User: The target is the arginine repressor from Francisellaceae, possibly a single domain of it: MSNQDIEYDLQQLILSKEFSSQNDMCNILYQLGYKVSQSKVNRLLKKVGAIKVKNSKGILVYKIPNEPAPPMITDNIGSLITSIKANEVMVTIETAPGSAQLIARVLDYNKKSFEIIGIVAGDDTLFISPSSIKNINKLQKNIENFLLSK

The starting nanobody is: EVKLVESGGGLVQPGGSLRLSCAASGRTDNIYFIGWYRQTPGKQRDLVAGIFSDGRTKYGDSVKGRFTISRDNTKNTVYLQMNSLKPEDTAVYYCAAIDFGDWPGDVSVYWGQGTQVTVSS

Co-folded model of the target and the binder:
Amino acid sequence: MSNQDIEYDLQQLILSKEFSSQNDMCNILYQLGYKVSQSKVNRLLKKVGAIKVKNSKGILVYKIPNEPAPPMITDNIGSLITSIKANEVMVTIETAPGSAQLIARVLDYNKKSFEIIGIVAGDDTLFISPSSIKNINKLQKNIENFLLSK
Amino acid sequence: EVKLVESGGGLVQPGGSLRLSCAASGRTDNIYFIGWYRQTPGKQRDLVAGIFSDGRTKYGDSVKGRFTISRDNTKNTVYLQMNSLKPEDTAVYYCAAIDFGDWPGDVSVYWGQGTQVTVSS
């Protein structure tokens, strides 16, 4: 099987979960039918441009940078949020006055990772249009985990 | 959250055929890969055949050309057609689904209970 297939699947894996361990990535790749060592996974990580960065919990995890991130808002971005709710078709976030555009920019920068096709923000409210309504509850949960977790 | 039910195992003579079924239910939207694995005593489960959500298939070296994996999306069911069976194919066969989870989330692996395939004269 070509290295392009394993590179693609590794990229999808890193986009779906935050890994701090190459061994965990090896185990999932093994279950996908790849016979790879940790040294091969390490080389693949370098080839796809994966780097270790701190997540919101202070843990170093692997990520593939797409574009320069906007400056992260300091601790407590979640304190600007008053509610996160979903109906059958979109997620709505209510914020402190003047804060919706900031939160929208942070989410927009991560749009591909969240499977969001569009965000509209006013002063204290933003609407998030998903790439598929089949995943709306998962989208809401993922947004909550991203914005509200420390 | 994903429930897998295997069926179709049994006893067959060498050279015979069996078709295994794996019915998935529950929250199946994020399944990235569903596959058949087999386990010999004292060994880890090895991939026999699997199918990705995008339609790509994978086969273990020892089953290429003899086994075919297929999917019926209307029934959320994956099939393993096993032809030209050999005594070395005797094993418990497990269906597993690799669920990539929520964004940013966990990768989960869900296993069925297994079905016995025995190839002997």

Where do they meet?

Reply: Mainly on a helical patch of the target that includes Asp9, Ser16, Gln31 and Leu32, along with neighboring loops. All three nanobody CDRs and some framework residues take part. Numbering is sequential along each chain. The structures are computed, so every effect on binding is a prediction rather than a measurement.

User: What does R27Y/R56T do?

Reply: Arg27 in CDR1 has no lasting contact, while Arg56 in CDR2 rests on target Tyr8 and forms a salt bridge with target Asp9. The design scores below the start, which remains the reference. Neither new residue engages the target, the pose shifts, and binder Tyr32 loses its hydrogen bond to target Asp9. Either substitution could be responsible.

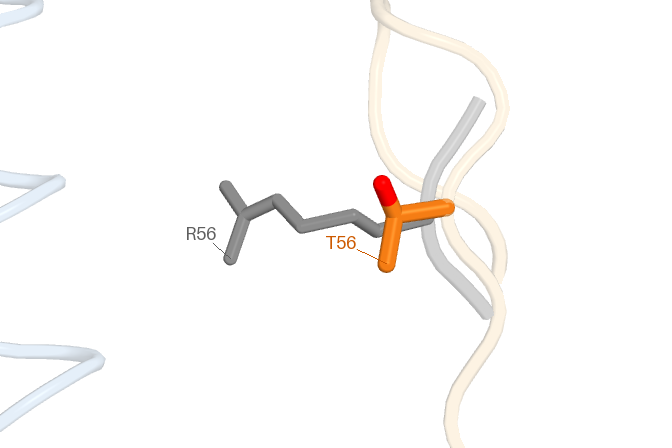
R56T, with the old binder overlaid on the new pose, the old side chain gray and the new orange; target residues, blue elsewhere, are too distant to draw. Only one of the repeated predictions is pictured each time, with dashes for its possible hydrogen bonds; a bond that most other predictions lack is treated as absent in the text.

User: And K58V?

Reply: Lys58 in CDR2 lies against target Leu32, Gly33 and Tyr34. Valine is predicted to destabilize the complex greatly. No reliable pose emerges, though a short, branched side chain may be unable to cover that patch in this setting.

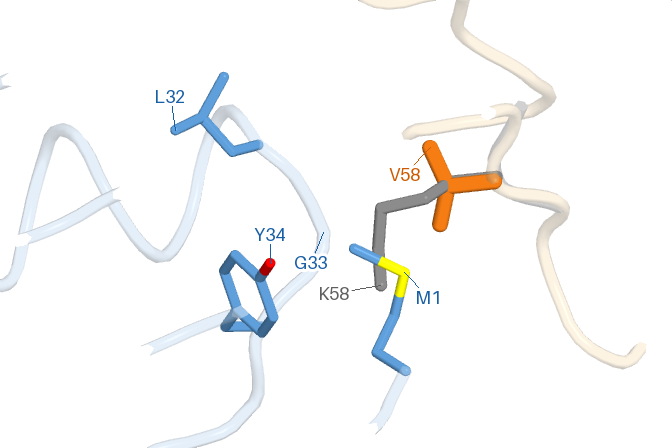
K58V beside target Met1, Leu32, Gly33 and Tyr34.

User: How does F100Y fare?

Reply: Phe100 in CDR3 sits against target Gln12, Leu13 and Ser16. The design scores far below the reference. Its placement is uncertain, but tyrosine adds only a hydroxyl, so burying that polar group may be costly.

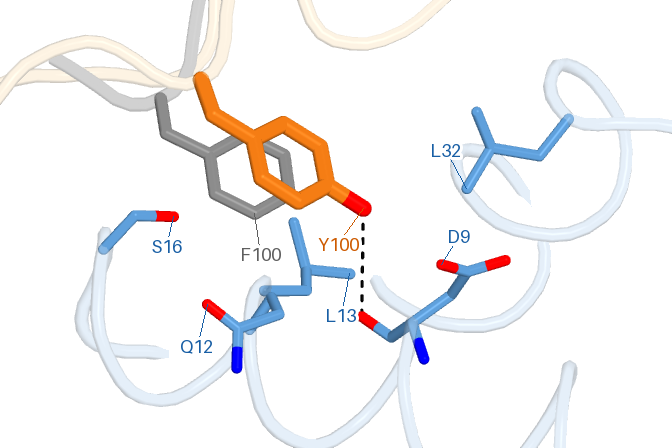
F100Y with target Asp9, Gln12, Leu13, Ser16 and Leu32.

User: What about R27Q/D29W?

Reply: Neither Arg27 nor Asp29 in CDR1 holds a steady contact. The pair is predicted to be neutral and is not kept. Gln27 stays free and Trp29 meets target Lys138, apparently too peripheral a contact to matter.

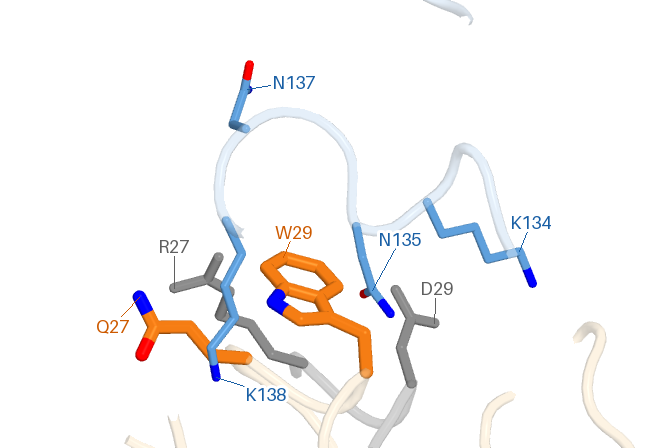
R27Q/D29W with target Lys134, Asn135, Asn137 and Lys138.

User: And N30G?

Reply: Asn30, also in CDR1, has no regular partner on the target. The design scores level with the reference, which stands. Glycine finds no partner either, suggesting that this side chain is dispensable.

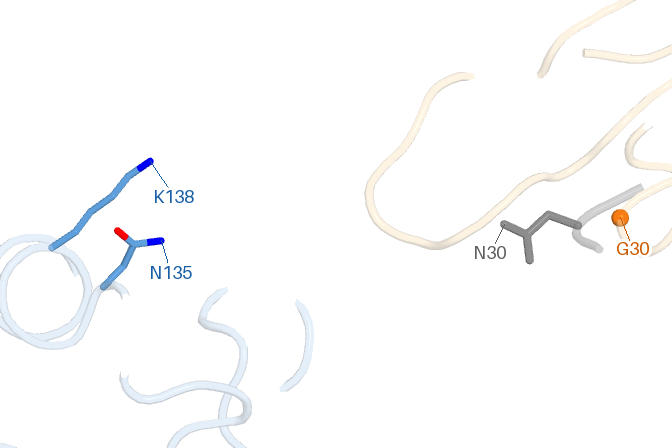
N30G near target Asn135 and Lys138.

User: What happens with F33V?

Reply: Phe33 in CDR1 leans on target Leu32. The substitution is predicted to be deleterious. The model settles on no dependable pose; valine is plausibly too small to maintain that hydrophobic contact.

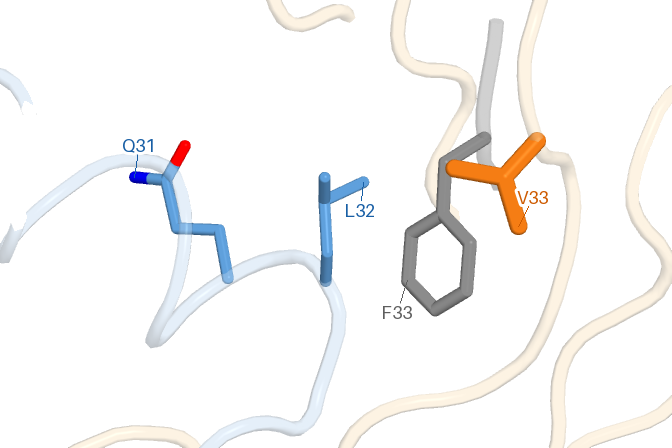
F33V beside target Gln31 and Leu32.

User: What does W103G do?

Reply: Trp103 in CDR3 covers target Leu15 and Ser16. This design outperforms the start in silico and becomes the reference. Glycine only grazes target Ser16 and Lys17, so new contacts do not explain the gain. Less bulk and a freer backbone may let the loop settle more comfortably.

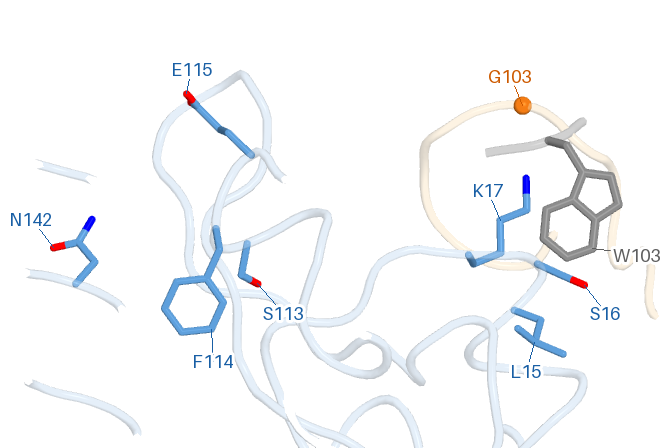
W103G with target residues including Leu15, Ser16 and Lys17.

User: On that background, what about F100L/P104V?

Reply: Phe100 contacts target Gln12, Leu13 and Ser16, while Pro104, further along CDR3, has no steady contact. Together the substitutions are predicted to stabilize the complex, and both join W103G in the reference. The pose shifts: Leu100 lies against target Lys17 and hydrogen-bonds to it through its own backbone, and Val104 reaches target Ser20, Ile59 and Val61. Binder Tyr37 also gains a hydrogen bond to target Gln31. Replacing proline may free the loop to cover a hydrophobic patch, though neither substitution can be credited alone.

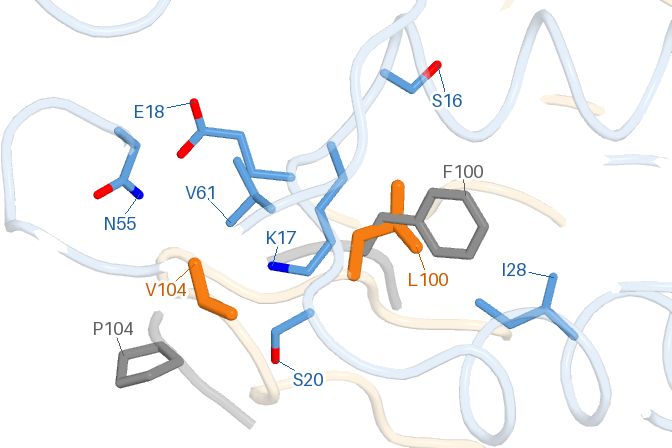
F100L/P104V, with the old binder overlaid on the new pose, among target residues including Lys17, Ser20 and Val61.

User: How about F52M/L100D?

Reply: Phe52 in CDR2 now rests on target Leu32, and Leu100 on target Lys17. The design underperforms badly in silico. Met52 merely brushes target Asp9 and Leu32, and Asp100 still touches target Lys17 but lacks the backbone hydrogen bond. Lost aromatic packing or a partly buried charge may outweigh the hydrogen bonds gained elsewhere in CDR3.

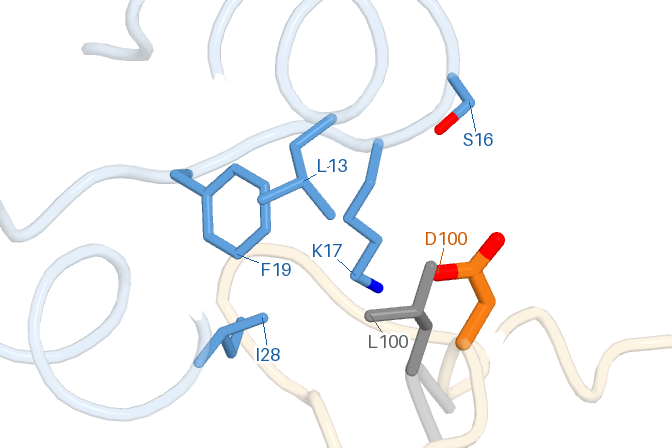
L100D with target Leu13, Ser16, Lys17, Phe19 and Ile28.

User: And R56L/L100I?

Reply: Arg56 contacts target Tyr8 and Asp9, and Leu100 engages target Lys17. This pair scores below the reference. Leu56 keeps the Tyr8 contact without the salt bridge, and Ile100 keeps the Lys17 contact without the hydrogen bond. Isoleucine's branching near the backbone might suit the loop less well, but the two effects cannot be separated.

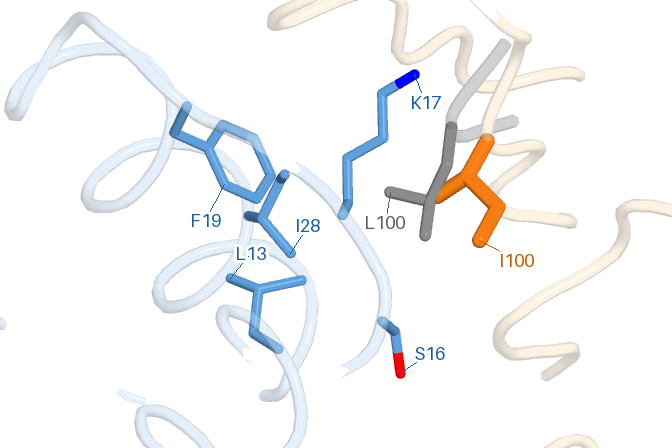
L100I with target Leu13, Ser16, Lys17, Phe19 and Ile28.

User: What about R56T/L100D?

Reply: These replace the same two residues, which face target Tyr8, Asp9 and Lys17. The combination is predicted to be strongly deleterious. There is no trustworthy pose to interpret, but both designs with Asp100 fall far behind, which suggests that a carboxylate fits poorly there despite the nearby target lysine.

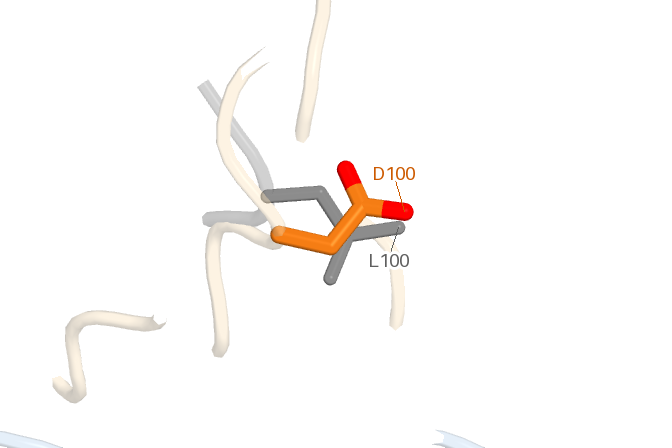
L100D, with the old binder overlaid on the new pose and no target residue near enough to draw.

User: How does K58Q/V104I do?

Reply: In the reference, Lys58 forms a salt bridge with target Asp9, touches target Leu32 and Tyr34, and hydrogen-bonds to the latter. Val104 sits on target Ser20, Ile59 and Val61. The pair is predicted to destabilize the complex. In a shifted pose, Gln58 touches target Met1 and hydrogen-bonds to the backbone of target Leu32, while Ile104 moves to target Glu18 and Ser113. The lost charge, a poorer fit for the larger isoleucine, or both could explain it.

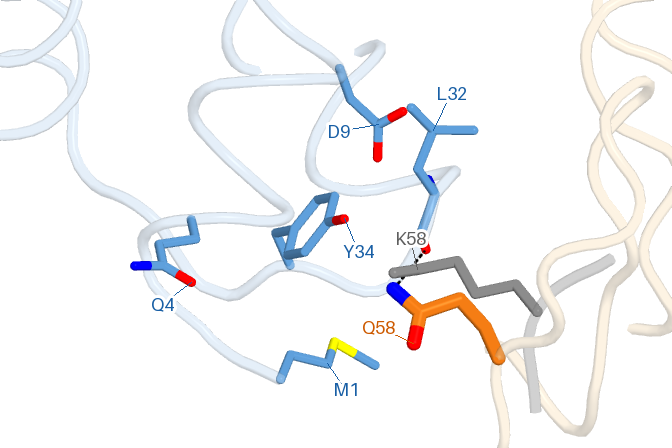
K58Q with target Met1, Gln4, Asp9, Leu32 and Tyr34.

User: And L100H/G105W?

Reply: Leu100 engages target Lys17, and Gly105 in CDR3 just skims target Lys17 and Asp24. The design underperforms the reference in silico. The binder shifts, placing His100 on target Ser16 and Trp105 across target Glu18, Ser56, Lys57 and Ser113. That added surface may not repay the loss of the Lys17 contacts at position 100 and of a hydrogen bond from binder Tyr37 to target Gln31.

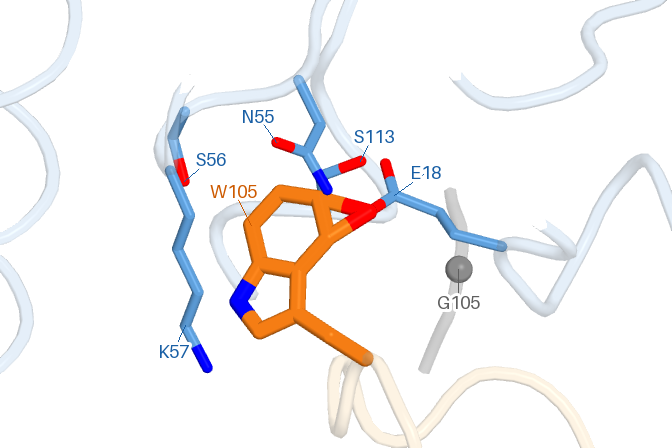
G105W, with the old binder overlaid on the new pose, near target Glu18, Asn55, Ser56, Lys57 and Ser113.

User: What does K58V/A96S do?

Reply: Lys58 engages target Asp9, Leu32 and Tyr34, while Ala96, at the base of CDR3, hardly reaches target Gln31. The pair is predicted to be neutral, so the reference stays. Val58 touches target Gln4, and Ser96 hydrogen-bonds to target Gln31. That bond may offset the missing lysine, or the remodeled CDR3 may make Lys58 less important than it is in the starting design.

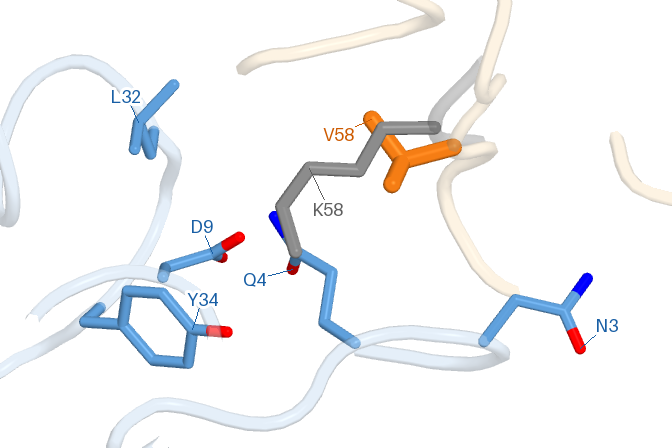
K58V with target Asn3, Gln4, Asp9, Leu32 and Tyr34.

User: What about D99L/V107Y?

Reply: Both lie in CDR3, where Asp99 has no stable contact and Val107 meets target Lys17, Phe19 and Ile28. The pair is predicted to be beneficial and enters the reference. Leu99 has no steady partner either, while Tyr107 lies against target Asp24 and Ile28. Binder Val104 gains contacts with target Glu18 and Phe19, and binder Gly105 forms a backbone-to-backbone hydrogen bond with that glutamate. The same bond appears in some poorer designs, so it cannot be the whole explanation. Tyrosine's broad ring or the removal of a charge from the loop may contribute.

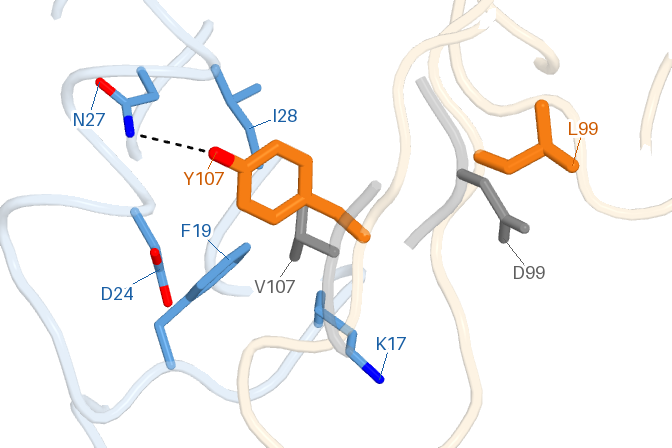
D99L/V107Y with target Lys17, Phe19, Asp24, Asn27 and Ile28.

User: And R56G?

Reply: Arg56 still rests on target Tyr8 and pairs with target Asp9. The design scores about even with the reference and is not adopted. Glycine loses both contacts, so the salt bridge appears dispensable here. This cautions against blaming position 56 for the earlier paired substitutions.

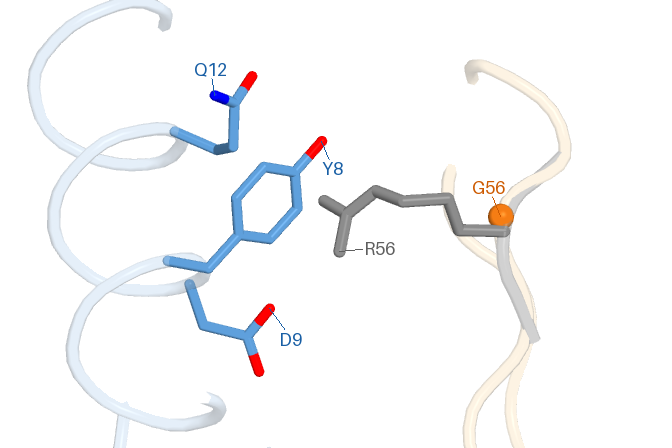
R56G near target Tyr8, Asp9 and Gln12.

User: Which design is best overall?

Reply: The one carrying D99L/F100L/W103G/P104V/V107Y, which scores far above the start and has a confidently predicted interface. Its sequence is: EVKLVESGGGLVQPGGSLRLSCAASGRTDNIYFIGWYRQTPGKQRDLVAGIFSDGRTKYGDSVKGRFTISRDNTKNTVYLQMNSLKPEDTAVYYCAAILLGDGVGDYSVYWGQGTQVTVSS

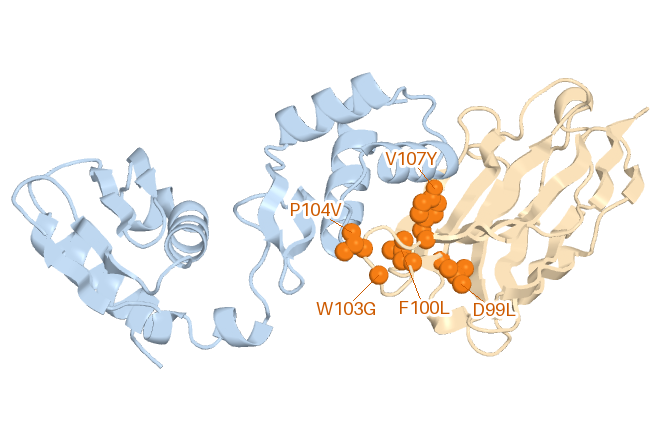
The whole final complex, with the target pale blue, the binder pale orange and side chains that differ from the start as orange spheres.

User: What does this target want from a binder?

Reply: The predictions favor a CDR3 that follows the target's Lys17 to Phe19 loop closely. The backbones of binder Gly101, Asp102 and Gly103 hydrogen-bond to target Lys17, and that of Gly105 to target Glu18. Glycine is preferred over tryptophan at 103. Leucine at 100, valine at 104 against target Ile59 and Val61, and tyrosine at 107 against target Asp24 and Ile28 are favored too, although the evidence for each, as for Leu99, comes from paired substitutions.

Around target Gln31 and Leu32, the models favor keeping the binder's aromatic Phe33 and Phe52, with Tyr37 hydrogen-bonding to the glutamine. Lysine, reaching target Asp9 and Tyr34, is the safest choice at 58. Binder positions 29 and 30 appear tolerant, as does 56 in the best design.

The predictions argue against tyrosine at 100 and valine at 33. With less certainty, they also disfavor aspartate, histidine or isoleucine at 100 and extra bulk at 104 or 105.